# Nanobody mutations against ribosomal RNA small subunit methyltransferase J

The target was ribosomal RNA small subunit methyltransferase J from Cellvibrionales, possibly a single domain of it.

Target sequence: MQLAVTAADESHVPAAEALADALAIPYLGVTPEKFINQYPFILRRGDMLQLCATGRKAPGPVGVDFVSGAAAHRRKYGGGKGQQIAKAAGIRSGFYPRIVDATAGLGRDAFVLASLGSEVRMLERNPVVYALLEDGVRRLRQAAEMDRELGPIAERLVLEPRVDSAVAWLAAQEQESIPVIYLDPMFPSRDKSAKVKKEMVAFHEIVGSDEDADGLLEPACAACYYRTVVKRPRLAPDLNGQAPSLRFEGKSGRFDIYTRHGIPG

Starting nanobody, numbered sequentially along the chain: QVQLQESGGGLVQPGGSLRLSCAASGDLSNIKAEGWYRQSPGKQRELVATITSSGLIAHVYSVKGRFTISRENAKNAWYLQMNSLKPEDTGVYYCHAAFKKKGKSWGQGTQVTVSS

Here is the predicted structure of the unmutated complex.
Amino acid sequence: MQLAVTAADESHVPAAEALADALAIPYLGVTPEKFINQYPFILRRGDMLQLCATGRKAPGPVGVDFVSGAAAHRRKYGGGKGQQIAKAAGIRSGFYPRIVDATAGLGRDAFVLASLGSEVRMLERNPVVYALLEDGVRRLRQAAEMDRELGPIAERLVLEPRVDSAVAWLAAQEQESIPVIYLDPMFPSRDKSAKVKKEMVAFHEIVGSDEDADGLLEPACAACYYRTVVKRPRLAPDLNGQAPSLRFEGKSGRFDIYTRHGIPG
Amino acid sequence: QVQLQESGGGLVQPGGSLRLSCAASGDLSNIKAEGWYRQSPGKQRELVATITSSGLIAHVYSVKGRFTISRENAKNAWYLQMNSLKPEDTGVYYCHAAFKKKGKSWGQGTQVTVSS
């Protein structure tokens, strides 16, 4: 797939050139995102790094924005979505286990978990996704200097340096050394029917083939102390063909839970 | 009890090479992975490279293609060959052993300094 970097304006040219060099992809200069037709996707270096599909009817750009997400999170997490993921991870009043998100993606679930009170350490192998996520974490930390609500969240959300194998990373961990491991591997669904999903289509095309998702389960289960949580589409087969201990169905999918030790209390 | 001792650190110019060695002694039967970590000033200790007992290898991307982890079971040793060194590789490098059961072991650390 063809991908190139642009700068949003002259002030971002050095960062855009550095990014293009680091990713070994072309730099196309200062160009509006909507007028680059030779590449189906561009990474646009502005204040926020964004992955932009090109073309007349392209969906909106994809970027990691934890700062606006924090405001939305505050308004929503007296509600249901935080309760489902918290239940799956074993988070509750007085108990905030440390979590490794071994397939962090754009960091959406990791951010929710960190907002709920758990320290979350993120792994992401894909260089483009990692660049977007790193930019999001950087901007969150900058905003946290001026926003008391963001400080604790920013401290709890840690991005690991990018490694070339999450499977090997997990396999190298001491047995039962990580309270909770969270996996959201690439699911097979290709729903192209809704405009709201256009940003996800661009993301899936960039993520492409990756490390064998089934291979994550055994090392994760060995490394976790309490549980490994796997987020799945509702109808997806069990990861690695292994039946979970527990299954929680949510509105947008399900959580398959592989337990080792009981949660305290 | 497993004791680890690093050697091979030092001062080198950019573009140069170093080979770090980790010698292990004691009961090694419970090791499931050997590795190298580093700590740069003001940063947390981070994985550089690891090799599992089954031979699965991971490198942090910033060193991939430049650093190579290897293991010599007959000598109870593992190595980090570091080529094309850059100033950002400067830090304290630690060898590490992770165990199949609870526990792990660290070396004392060896300084690697890459300066122009």

All structures and binding effects described here were predicted by computation, and none was measured in a laboratory.

## Round 1: L56F, H59R and K100E

The starting nanobody served as the first template, the running best against which mutations were compared. Combining L56F and H59R in CDR2 with K100E in CDR3 greatly reduced predicted binding.

In the template, L56 lay against V167 and A168 of a target helix, H59 hydrogen-bonded through its backbone to target D164, and K100 only grazed target Q175. The variant could not be placed reliably on the target, so the loss could not be traced to any one mutation. None was kept.

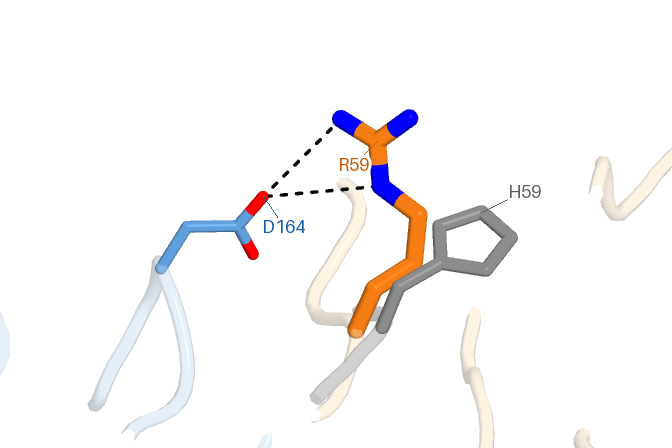
H59R beside target D164, with the old side chain in gray, the new one in orange and the target's residues in blue. Here and below, any dashes link polar atoms that lie close in one sampled model; the discussion ignores those that don't recur across predictions.

## Round 2: A58Q

A58Q, in CDR2, was predicted to destabilize the complex severely. The alanine had made light contact with target D164, S165 and A168, where a loop leads into the helix, while the glutamine variant had no dependable binding mode. A longer side chain may have lacked room there, right beside the backbone hydrogen bonds of binder H59. The template kept A58.

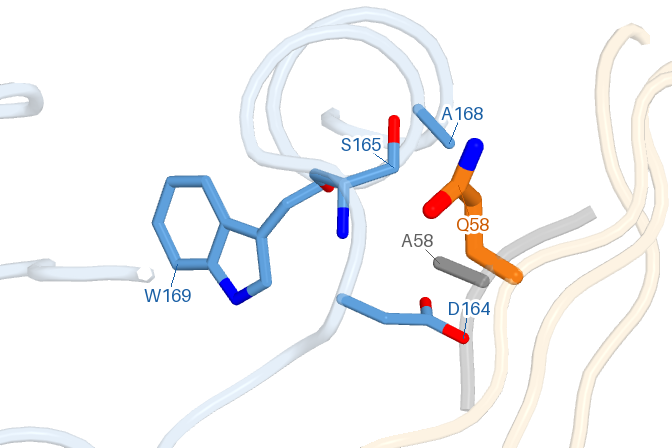
A58Q laid onto the earlier design's pose, with target D164, S165, A168 and W169.

## Round 3: K104E

With K104E in CDR3, the modelled interaction got stronger. The lysine had only brushed target E174, whereas the glutamate rested against it, bringing like charges together. That pairing would normally be repulsive and did not explain the gain.

New contacts also appeared along the helix and just before it: binder T52 met target A168, binder A58 met target S165, and binder A98 met target A172. The benefit may therefore have come from closer seating of the nanobody as a whole. K104E entered the template.

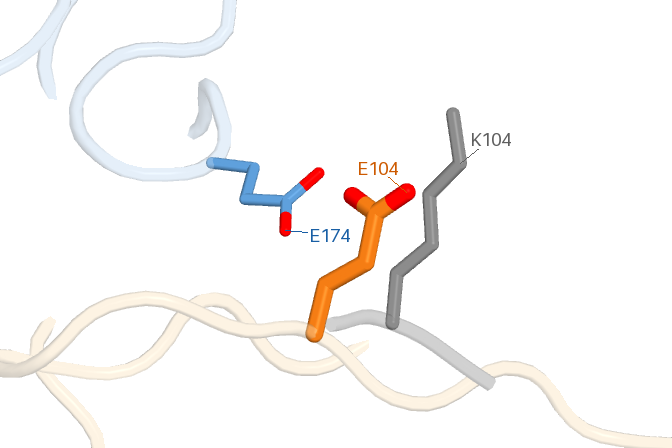
K104E and target E174.

## Round 4: G103H

The CDR3 mutation G103H left the nanobody far less likely to bind, by the model. G103 had been in marginal contact with target E174, and with histidine no trustworthy complex emerged. The bulky ring may have crowded this spot or changed the course of the loop. The mutation was discarded.

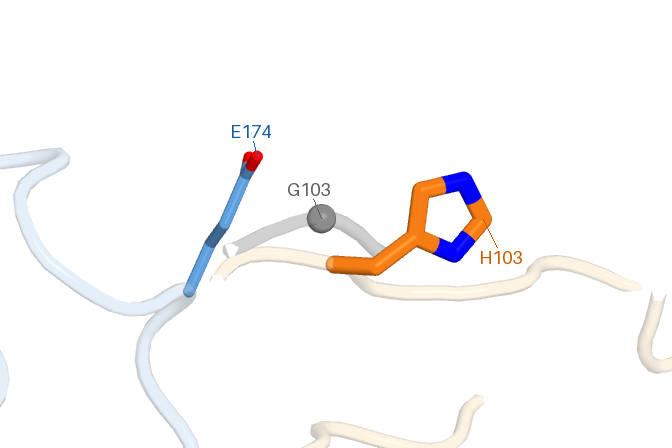
G103H and target E174.

## Round 5: A33W

A33W, in CDR1, was computed to be highly unfavorable. The methyl group of A33 had sat directly against target A172 at the end of the helix, and the tryptophan variant found no well-defined position on the target. Two alanines in contact leave the backbones close together, which probably left no space for an indole ring. A33 stayed.

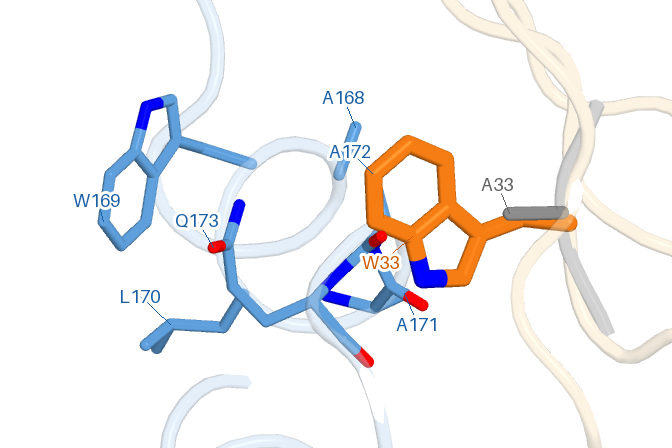
A33W laid onto the earlier design's pose, with target residues A168 to Q173.

## Round 6: K100Y

Predicted binding improved with K100Y in CDR3. Where the lysine had merely skimmed target Q175, the tyrosine formed a backbone hydrogen bond to it, and the backbone of binder K101 did the same. Since these bonds came from the main chain, the tyrosine probably helped indirectly, by settling CDR3 against the target loop. The template now carried K100Y and K104E.

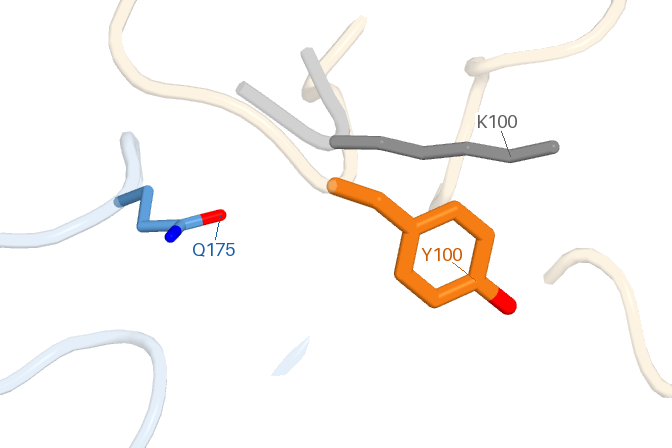
K100Y and target Q175.

## Round 7: Y100R

Y100R, at the same CDR3 position, weakened the modelled interaction. The backbone hydrogen bond to target Q175 gave way to a faint contact like that of the original lysine. Both long, flexible, positively charged residues thus fared worse than tyrosine, suggesting that an uncharged ring supported the loop better. Y100 was retained.

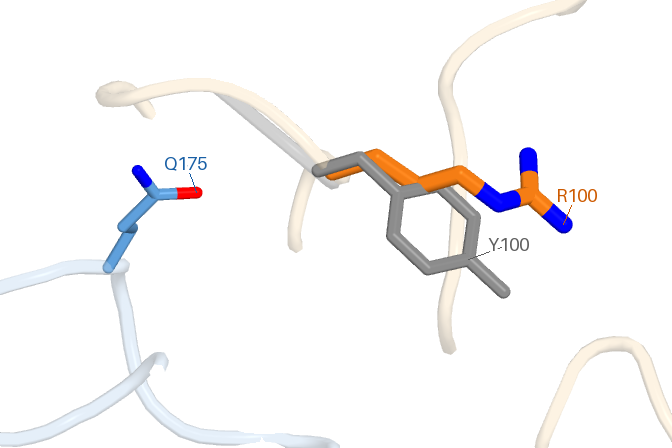
Y100R and target Q175.

## Round 8: A33S, L56I and G103P

Together, A33S in CDR1, L56I in CDR2 and G103P in CDR3 were predicted to stabilize the complex. S33 lay against target A171 as well as A172. I56 touched target S165, V167 and A168 only lightly, where the leucine had fitted more closely against the last two. P103, like the glycine, stayed at the fringe of target E174.

Elsewhere in CDR3, Y100 now hydrogen-bonded to target E218 and leaned against target A222, extending the interface to another helix. Binder K102 gained a backbone hydrogen bond to target Q175. Proline restricts the backbone and might have favored this loop arrangement, but the round did not separate the three mutations. All joined the template.

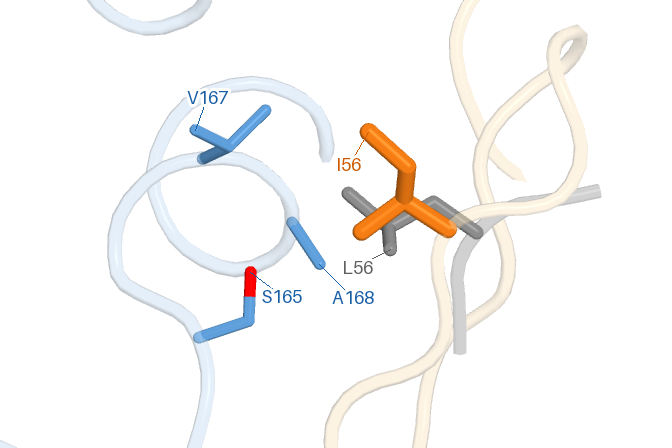
L56I with target S165, V167 and A168.

## Round 9: S33T

S33T, in CDR1, reduced predicted binding. Threonine kept the contacts with target A171 and A172, and binder K32 even gained a hydrogen bond to the backbone of target A171, so the contacts did not account for the decline. The extra methyl group may have been awkward in a tight space. The template kept serine.

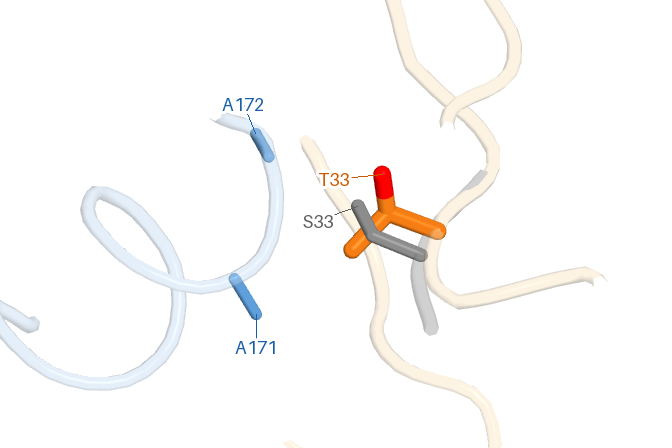
S33T with target A171 and A172.

## Round 10: S33E, T50L and K101N

The combination of S33E in CDR1, T50L in CDR2 and K101N in CDR3 made binding much less likely, by the model. In the template, S33 had rested against target A171 and A172, T50 had lain against target A168 and A172, and K101 had just reached target Q175.

The variant's placement was too uncertain to assign new contacts. Larger side chains at 33 and 50 could both have crowded the helix, although no individual effect was isolated. All three mutations were dropped.

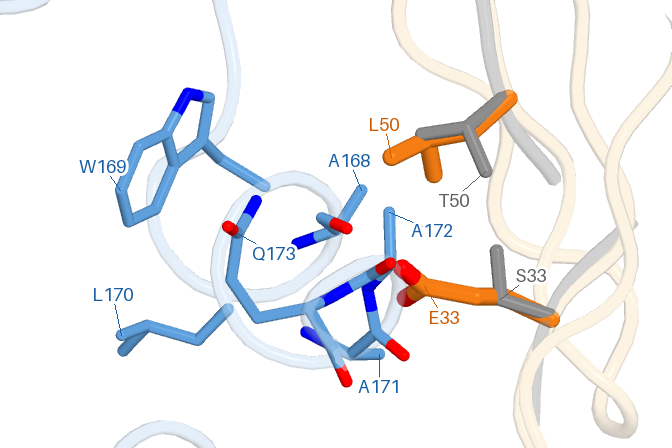
T50L and S33E laid onto the earlier design's pose, with target residues A168 to Q173.

## Round 11: F99W

Predicted binding was essentially unchanged by F99W in CDR3. Both aromatic residues had only glancing contact with target Q175, consistent with a peripheral position. Binder A98 lost its contact with target A172, and binder Y100 lost its hydrogen bond to target E218, which suggested that neither was indispensable. F99 remained in the template.

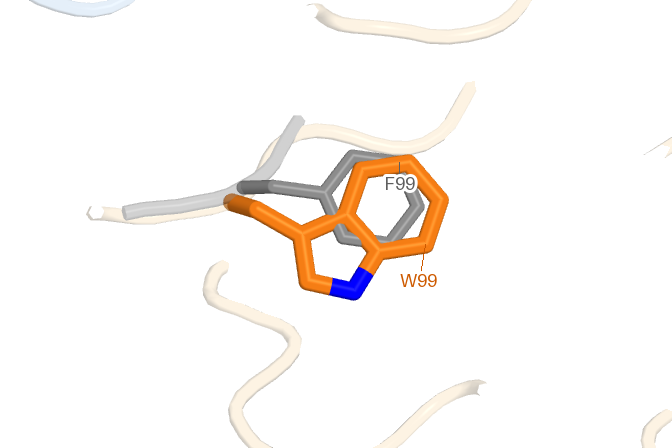
F99W, with no target residue near enough to be drawn.

## Round 12: P103L

With P103L in CDR3, the modelled interaction became much weaker. Proline had made slight contact with target E174, while leucine made no lasting contact with the target. Binder E104 lost its backbone hydrogen bond to target E174, and binder V60, in the framework, lost contact with target V163.

Along with the histidine result, this suggested that position 103 mattered through loop shape and accepted bulky side chains poorly. P103 was kept.

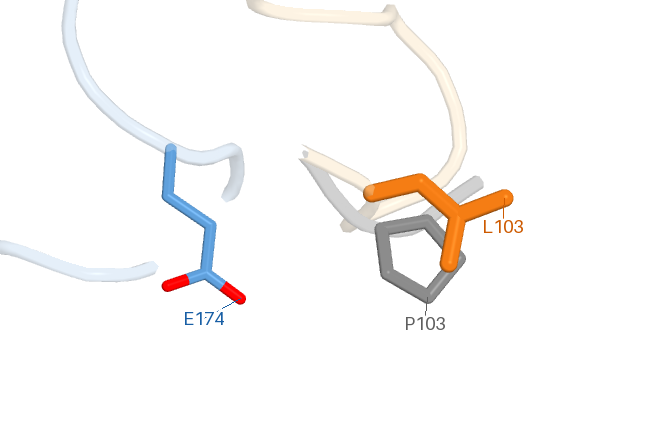
P103L and target E174.

## Round 13: S33Y, H59L and Y100N

S33Y in CDR1, H59L in CDR2 and Y100N in CDR3 were jointly computed to be very unfavorable. The template had S33 against target A171 and A172, the H59 backbone bonded to target D164, and Y100 engaging target E218 and A222.

No credible arrangement was found for the variant. Crowding at 33 and removal of the ring at 100 were both plausible causes, but neither could be separated from H59L. The template stayed as it was.

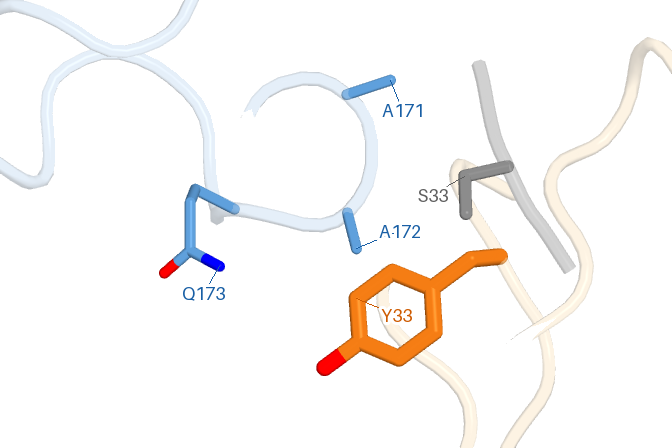
S33Y with target A171, A172 and Q173.

## Round 14: S33A

Restoring alanine in CDR1 with S33A left predicted binding about the same. Alanine contacted target A171 and A172 just as serine had, so small size seemed to matter more than the hydroxyl group. This also implied that the gain in round 8 came mainly from L56I, G103P or both. The template retained S33.

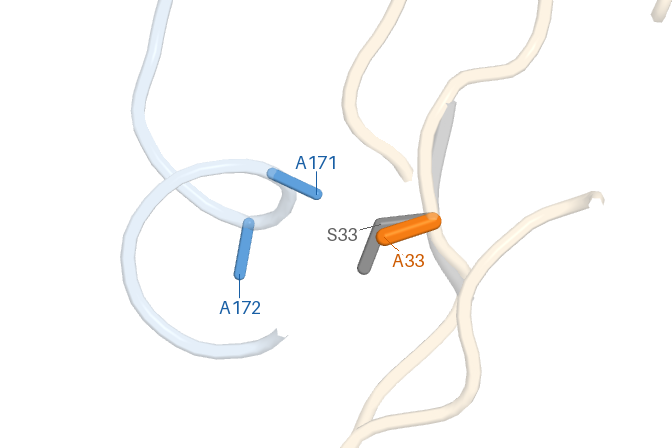
S33A with target A171 and A172.

## The final design

The best design was the template from round 8, carrying A33S, L56I, K100Y, G103P and K104E. Its predicted binding was greatly improved over the start, and its interface was modelled with confidence.

Final sequence: QVQLQESGGGLVQPGGSLRLSCAASGDLSNIKSEGWYRQSPGKQRELVATITSSGIIAHVYSVKGRFTISRENAKNAWYLQMNSLKPEDTGVYYCHAAFYKKPESWGQGTQVTVSS

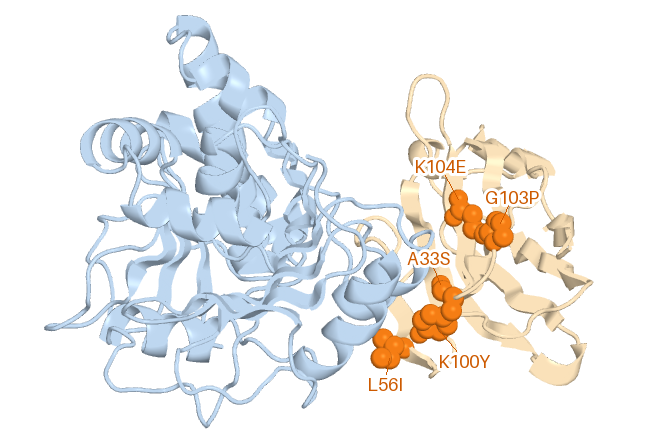
The whole final complex, with the target in pale blue, the binder in pale orange and the side chains that differ from the start as orange spheres.

## What the predictions favored for this target

The predictions favored small side chains facing the target's alanine-rich helix. Binder S33, T50, T52 and A98 covered target A168, A171 and A172, with binder A58 against target S165 and framework L47 against target W169. Alanine or serine suited position 33, and alanine suited 58.

On one side of the helix, the backbones of binder H59 and Y61 hydrogen-bonded to target D164 and R162. Binder K64 added a salt bridge to target D164, and binder V60 made nonpolar contact with target P161 and V163. On the other side, binder K32, K102 and E104 hydrogen-bonded to target Q173, Q175 and E174, respectively. Most of these binder positions were never varied, so their best side chains remained unknown.

In CDR3, the predictions favored tyrosine at 100, within reach of target E218 and A222, and glutamate over lysine at 104 despite the nearby negative charge. Proline at 103 was favored over leucine, though its advantage over glycine was never separated from L56I. Position 99 accepted either phenylalanine or tryptophan.

The changes to avoid, by the model, were enlarging position 33 even to threonine, lengthening 58 to glutamine, placing lysine or arginine at 100, and putting a bulky histidine or leucine at 103.